The target is a DUF1127 domain-containing protein from Rhodobacterales.

Target sequence, possibly a single domain: MATVSSHVSAPAGIFAKLSAFFHSVSVALVAYMERRTRADQIAALQAKSDEELAKMGVNRDNIPAYVFRDLFYV

Starting antibody Fv, with heavy (H:) and light (L:) chains each numbered sequentially: VH: EVKLEESGGGLVQPGGSMKLSCVASGISFSDLQVSWVRQSPEKGLEWVAEIGMEEYGYATHYAASVKGRFTISRDDSKSSVYLQMNNLRPEDTGIYYCTTLIIDGELLNYWGQGTSLTVSS VL: DIVLTQSPASLAVSLGQRATISCRASESLVKEGINLLNWFQQRPGQPPKLLIYAASNLASGVPARFSGSGSGTDFSLNIHPMEEDDTAMYFCQQTTKHPKTFGGGTKLEIK

Folding the sequences together gives this model.
């Protein structure tokens, strides 16, 4: 969402404040849900056998790193 | 042995088009996210574009300087990523690298040797 | 865009001594509790090579004389002891926010 609050008058100032609030809440909610998804992904991989993990190129010691790997891509 | 190899660079006039290829070998390509990074003496290293694997919905992202002109794509059956570059400008001149990263006991980062692009009259 | 400012632009260090390179970010690089700052080495005529990821973690095959530190907006790469093969350009990179960005580079050479 682009910032649309840059040039507000009194009526538009209320809209700009509401828009900024929704953006901030939305960003925080997405980050929270991503953290929950990480935990679910870790649990799902931890439930797999060592053989199943090996087929994916993952070892059990690296499950957290594997789940978070999208953050490290260059 | 994992290897990335870029190709398709060369000399092109401003406003022209070029398509770069990046071929991966020695690794399962379907699990890779691949980025293009370019380098010039004037600007140093500049991240250009990326394309995710199927798990990420093949999501693409672009630097603002190339958005609308460059298109990244992939063909997993050929272990390849492509960068279609249209409406080229002198500022696009540089060495173009593809790079990827895997988790295999450790975090491993691979780069190709690069392919050179010159945009000049 | 997040701007990364490296200092110094150029550094000469005697063999066996400590080299320290700084990278400062225009905003915090923390995402999901992780400082997403990478360090790359680039020797002449070669592609970049990852040295450090997530501020302080050594990449595969990187010797322990390389270390990374810092958090938030201020980061350092440390090389001790300095060896001849360490003559190269060094770049920091952030992956916290798109577009991903690199620092301007630091040239490191033997004094």
């Amino acid at each position: 969402m682009a910032t649309v609050s840059s040039h507000v008058s009194a009526p538009a100032g209320i809209f700009a404040k509401l828009s900024a609030f929704f953006h901030s809440v939305s960003v925080a909610l997405v980050a929270y849900m991503e953290r929950r998804t990480r935990a679910d992904q870790i649990a799902a991989l931890q439930a797999k056998s060592d053989e199943e993990l090996a087929k994916m190129g993952v070892n059990r010691d690296n499950i957290p790193a594997y789940v978070f790997r999208d953050l490290f891509y260059v | 042995e994992v290897k990335l190899e870029e190709s398709g660079g060369g000399l092109v006039q401003p406003g022209g088009s070029m398509k770069l290829s990046c071929v991966a070998s020695g690794i399962s390509f379907s699990d890779l996210q691949v980025s293009w990074v370019r380098q010039s003496p004037e600007k140093g290293l500049e991240w250009v574009a990326e394309i995710g694997m199927e798990e990420y919905g093949y999501a693409t992202h672009y630097a603002a300087s190339v958005k609308g002109r460059f298109t990244i794509s992939r063909d997993d059956s050929k272990s390849s990523v492509y960068l279609q570059m249209n409406n080229l400008r002198p500022e696009d001149t540089g060495i173009y690298y593809c790079t990827t990263l895997i988790i295999d006991g450790e975090l491993l980062n691979y780069w190709g040797q690069g392919t050179s692009l010159t945009v000049s009259s | 865009d997040i701007v990364l400012t490296q200092s110094p632009a150029s550094l000469a260090v005697s063999l066996g001594q400590r080299a320290t390179i700084s990278c400062r970010a225009s905003e915090s690089l923390v995402k999901e509790g992780i400082n997403l700052l990478n360090w790359f080495q680039q020797r002449p005529g070669q592609p970049p090579k990852l040295l450090i990821y997530a501020a302080s973690n050594l990449a595969s095959g990187v010797p322990a004389r390389f270390s990374g530190s810092g958090s938030g907006t201020d980061f350092s790469l440390n090389i001790h002891p300095m060896e001849e093969d360490d003559t190269a350009m060094y770049f920091c990179q952030q992956t916290t926010k798109h577009p991903k960005t690199f620092g301007g580079g630091t040239k490191l050479e033997i004094k």

Every structure and binding effect described here is a computed prediction, not a measurement.

## Trial 1: Arginine in CDR-H3

We begin with H:G105->R, which ranks about level with the starting design. The glycine's backbone hydrogen-bonds to target N62, while the arginine rests against N59 (residues without a prefix are the target's). One contact replaces another, and the start remains our incumbent, the best design so far.

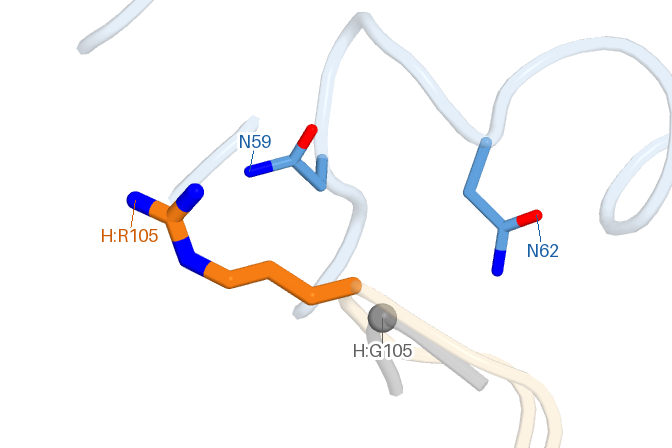
H:G105->R near N59 and N62, with the old side chain gray, the new one orange and target residues blue. Dashes in these pictures mark polar contacts in a single prediction; only those that persist from model to model count as bonds in the text.

## Trial 2: A hydroxyl in CDR-H2

With H:Y56->F, the calculation has no real preference. Both rings lie against D70 and Y73, suggesting that the hydroxyl adds little. The incumbent stays.

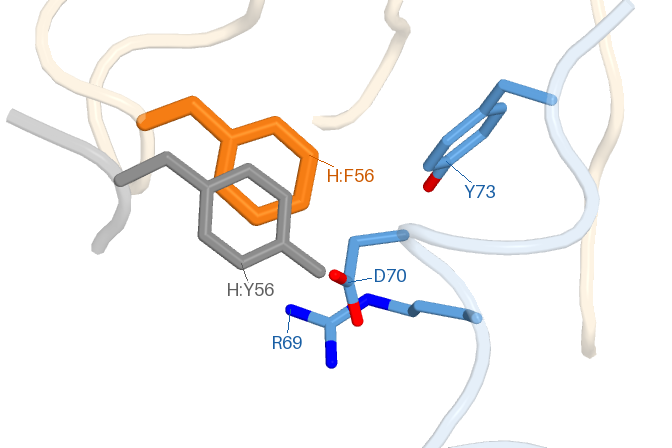
H:Y56->F beside R69, D70 and Y73.

## Trial 3: Glycine in CDR-H3

H:D104->G is favored by the calculation. The aspartate only grazes G57, but the glycine makes a backbone-to-backbone hydrogen bond with N59 and another from its backbone to N62. Shedding the side chain probably lets the main chain approach the target's loop. Meanwhile, H:I103 takes over a contact with F72 from H:L107. This is our new incumbent.

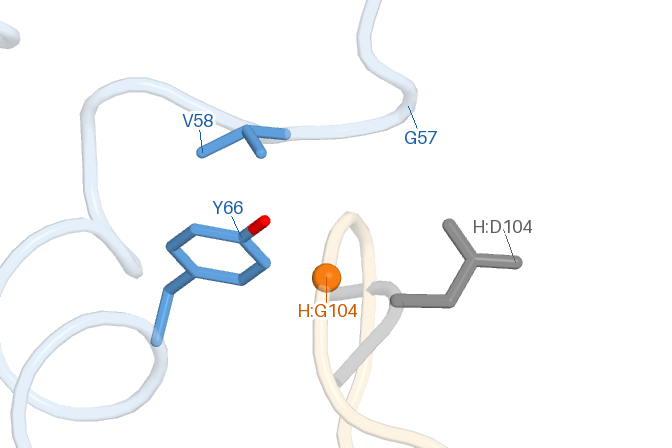
H:D104->G near G57, V58 and Y66.

## Trial 4: Across two heavy loops

H:E50->Q + H:Y56->L + H:I103->R ranks far lower, and the model cannot place the antibody reliably. In the incumbent, H:E50 brushes V74, H:Y56 meets D70 and Y73, and H:I103 nestles against A65, R69 and F72. An arginine there could be repelled by R69, though we cannot separate the three swaps. None is kept.

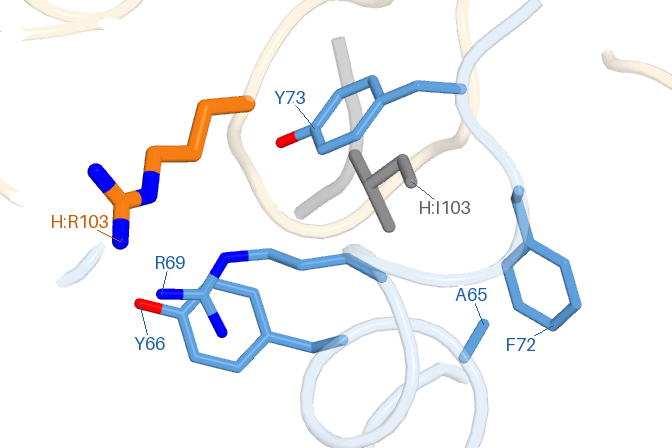
H:I103->R, overlaid on the earlier pose, among A65, Y66, R69, F72 and Y73.

## Trial 5: Around the target's tail

H:T99->K + H:L101->F + L:I34->M is much less likely to bind, by the model, and yields no dependable structure. The original residues cover V74 (H:T99), F72 and Y73 (H:L101), and F68 and F72 (L:I34, in CDR-L1). Charge or extra bulk may fit poorly on this hydrophobic surface. We drop all three.

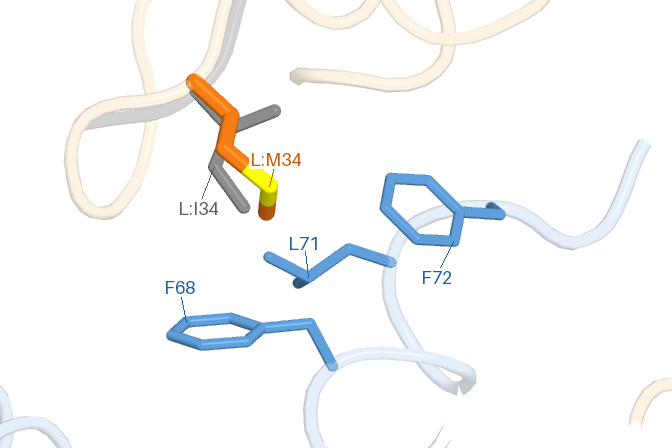
L:I34->M, superimposed on the earlier pose, with F68, L71 and F72.

## Trial 6: Polar residues in the heavy chain

H:M53->H + H:Y56->Q + H:N109->D outperforms the incumbent in silico and replaces it. The swapped positions hardly explain why: H:H53 and H:Q56 loosen their contact with Y73, H:Q56 also eases off D70, and H:D109 gives up a faint touch on V74.

The gains lie elsewhere. The H:G105 backbone bonds to N59, and framework residues H:W111 and L:Y53 meet V74 and A65 respectively, although H:I103 leaves F72. The antibody may be settling differently, with no single swap taking the credit.

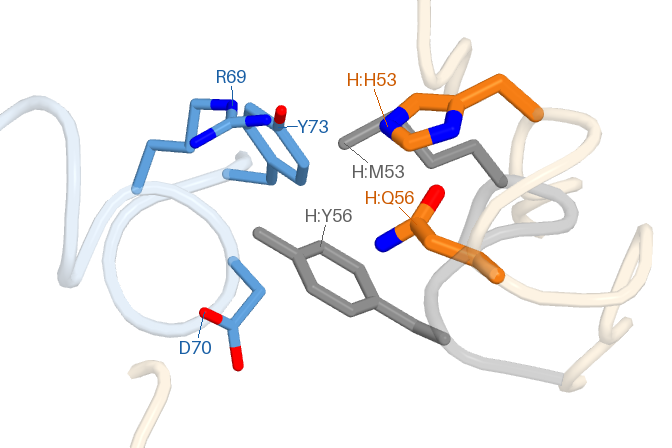
H:Y56->Q and H:M53->H beside R69, D70 and Y73.

## Trial 7: Two positive charges in CDR-H3

H:G105->R + H:L108->K is expected to help, and becomes the incumbent. The arginine keeps the glycine's backbone bonds to G57, N59 and N62, while adding packing on G57 and a hydrogen bond to the backbone of A54. Neither leucine nor lysine at H:108 has a lasting target contact.

Recall that this arginine made no difference in trial 1. The intervening swaps, perhaps H:G104 especially, may now position it better, but the lysine could also contribute indirectly.

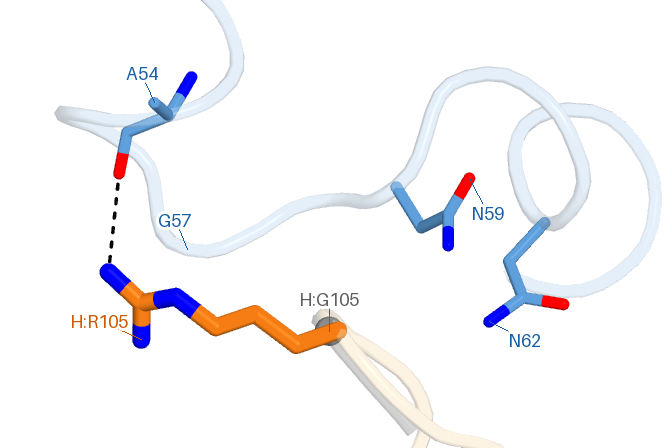
H:G105->R alongside A54, G57, N59 and N62.

## Trial 8: The light framework

L:Y53->R ranks lower. Tyrosine lies against both A65 and F72, whereas arginine retains only F72. A flat ring seems to suit this nonpolar patch better than a flexible, charged chain. A new contact between L:K100 and V74 does not compensate, so the tyrosine stays.

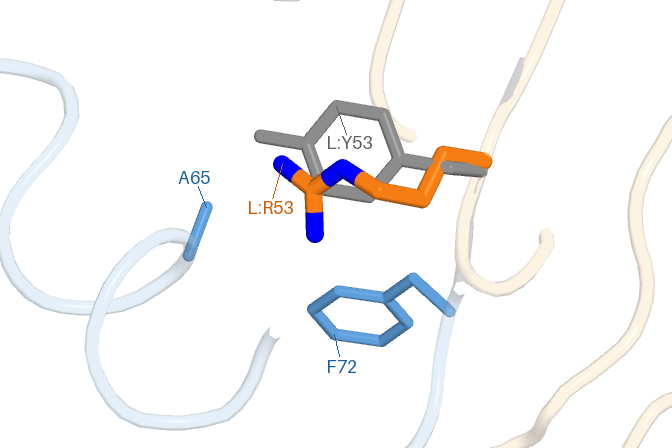
L:Y53->R next to A65 and F72.

## Trial 9: Proline in CDR-H3

H:L101->P is strongly disfavored by the calculation, leaving no trustworthy pose. Leucine spans F72 and Y73. Proline has less reach and constrains the backbone, so it could spoil both the packing and the loop's shape. We keep leucine.

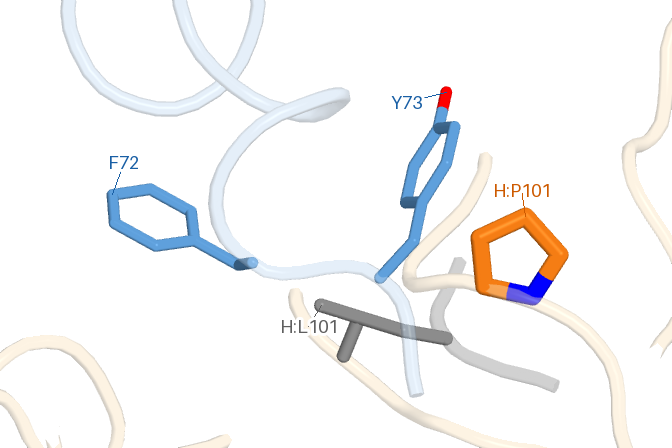
H:L101->P by F72 and Y73.

## Trial 10: Around Y73

H:Q33->R + H:Q56->R + L:K100->V underperforms badly in silico. In CDR-H1, H:R33 stays on Y73 and adds packing and a hydrogen bond at D70, which H:R56 merely skims. In CDR-L3, valine packs against Y73 but lacks the lysine's bond to its backbone.

Despite further new packing on Y73 and V74, the incumbent's H:H53 hydrogen bond to Y73, H:E55 salt bridge to R69 and L:Q93 contact with V74 all disappear. Added packing apparently cannot repay those losses, and the swaps are discarded.

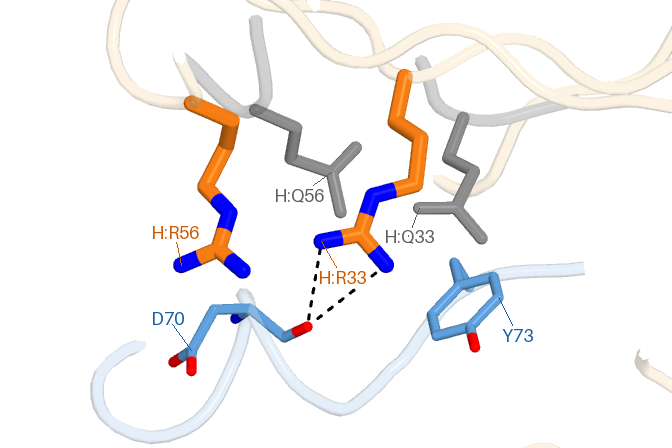
H:Q33->R and H:Q56->R near D70 and Y73.

## Trial 11: Three starting residues

H:Q56->Y + H:G104->D + H:R105->G is expected to hurt considerably. Tyrosine regains its packing on D70 and Y73, but H:104 loses its bonds to N59 and N62, and H:105 its bonds to A54 and N59. The H:H53 bond to Y73 also goes. The thinner network around the target's loop is a plausible cause, and the incumbent holds.

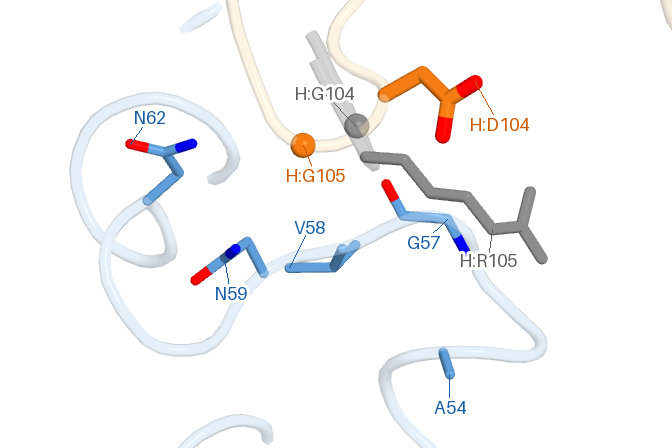
H:R105->G and H:G104->D with A54, G57, V58, N59 and N62.

## Trial 12: CDR-H1 and two light loops

H:Q33->L + L:I34->F + L:T95->S ranks far below the incumbent and is set aside. Locally, little looks amiss: leucine still meets Y73, phenylalanine adds L71 to F68 and F72, and serine preserves the bond to L71's backbone. Farther away, the H:H53 bond, H:E55 salt bridge and H:W111 packing vanish, and L:E32 approaches the like-charged D70. Perhaps the larger ring shifts the target, but no trial isolates it.

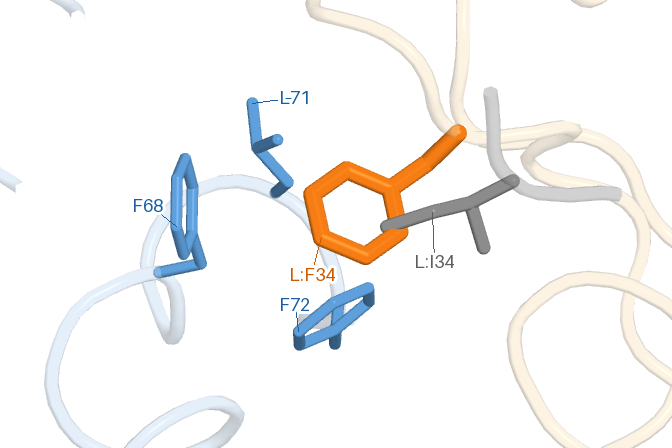
L:I34->F against F68, L71 and F72.

## Trial 13: Aspartate at H:104

H:G104->D alone is less likely to bind, by the model. Its backbone keeps the bond to N62 but loses N59, while neighboring H:R105 loses its A54 bond and G57 packing. This supports the idea that glycine helps seat the arginine, so glycine stays. The drop is smaller than in trial 11, implying that the other reversions there also cost something.

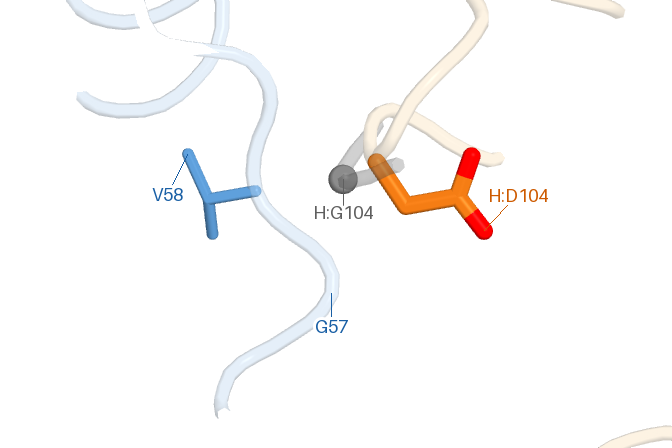
H:G104->D near G57 and V58.

## Trial 14: Histidine in CDR-H1

H:Q33->H is expected neither to help nor to hurt. Histidine sits against Y73 as glutamine does, and H:Q56 moves into firmer contact with that ring. Either polar residue seems acceptable, and the incumbent is unchanged.

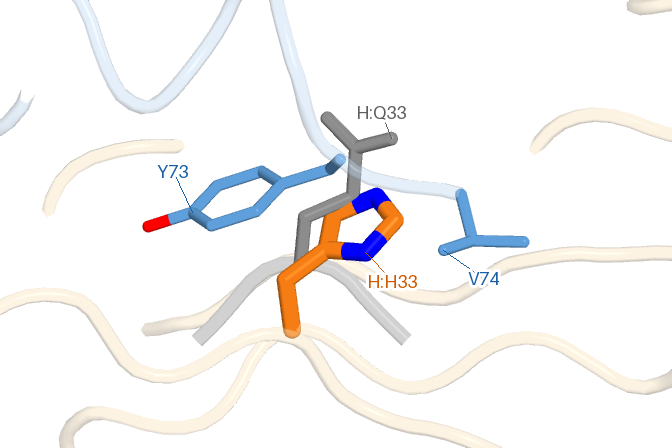
H:Q33->H beside Y73 and V74.

## Trial 15: Shorter side chains in CDR-H3

H:R105->T + H:L107->A is disfavored by the calculation. Threonine hydrogen-bonds to G57's backbone, but the bonds to A54 and N59 are gone. Alanine gives up leucine's slight contact with N62 and A65, and H:G104 also lets go of N59. New contacts form at F72, yet the loop's grip probably suffers more. Neither swap is retained.

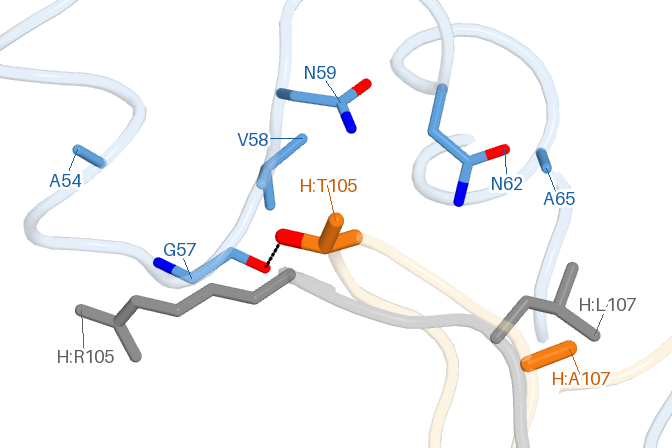
H:R105->T and H:L107->A around A54, G57, N59, N62 and A65.

## Trial 16: Two positions in CDR-L1

L:E32->D + L:N38->L underperforms in silico. Glutamate forms a salt bridge with R38 and leans on L71; the shorter aspartate does neither and meets R35 instead. L:38 hardly reaches F72 in either form, and the H:H53 bond and H:E55 salt bridge are lost. Reach may matter as much as charge, though the swaps are not separated. The incumbent stands.

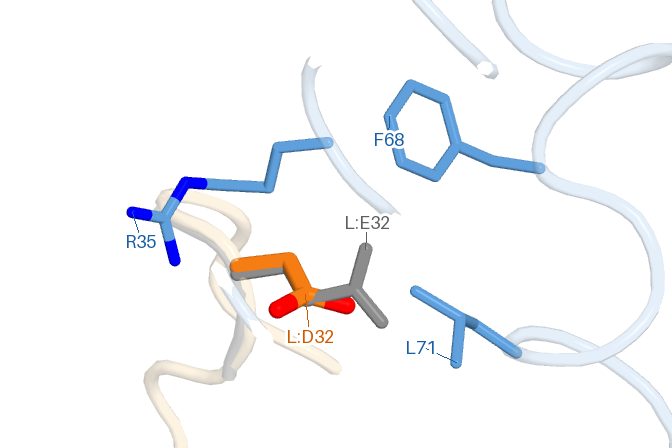
L:E32->D near R35, F68 and L71, with the old binder overlaid on the new pose.

## What the target asks for

The best design is the one from trial 7, carrying H:M53->H + H:Y56->Q + H:D104->G + H:G105->R + H:L108->K + H:N109->D. It ranks far higher than the start, with moderate confidence in its predicted interface.

Final sequence: VH: EVKLEESGGGLVQPGGSMKLSCVASGISFSDLQVSWVRQSPEKGLEWVAEIGHEEQGYATHYAASVKGRFTISRDDSKSSVYLQMNNLRPEDTGIYYCTTLIIGRELKDYWGQGTSLTVSS VL: DIVLTQSPASLAVSLGQRATISCRASESLVKEGINLLNWFQQRPGQPPKLLIYAASNLASGVPARFSGSGSGTDFSLNIHPMEEDDTAMYFCQQTTKHPKTFGGGTKLEIK

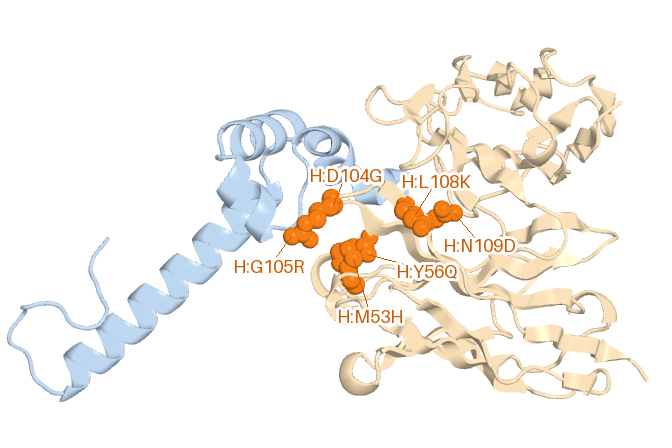
The final complex, with the target pale blue, the binder pale orange and side chains changed from the start as orange spheres.

The predictions favor a largely hydrophobic cradle for F68 and L71 through V74, formed by H:L101, H:T99, H:W111, L:I34, L:L36 and L:F40. H:I103 and the aromatic L:Y53 extend it along the helix at A65. Polar side chains hold the tail: H:S35, L:T95 and L:K100 bond to its backbone, H:H53 bonds to the Y73 side chain, and glutamine or histidine serves at H:33. Glutamates at H:55 and L:32 pair with R69 and R38. For the stretch from A54 to N62, the model prefers glycine at H:104 followed by a long, hydrogen-bonding arginine.

The calculations argue against proline at H:101, aspartate at H:104 and arginine at L:53. More tentatively, since the evidence comes from combined swaps, avoid crowding or charging the cradle, shortening L:E32 or H:R105, and trading salt bridges and hydrogen bonds for extra packing.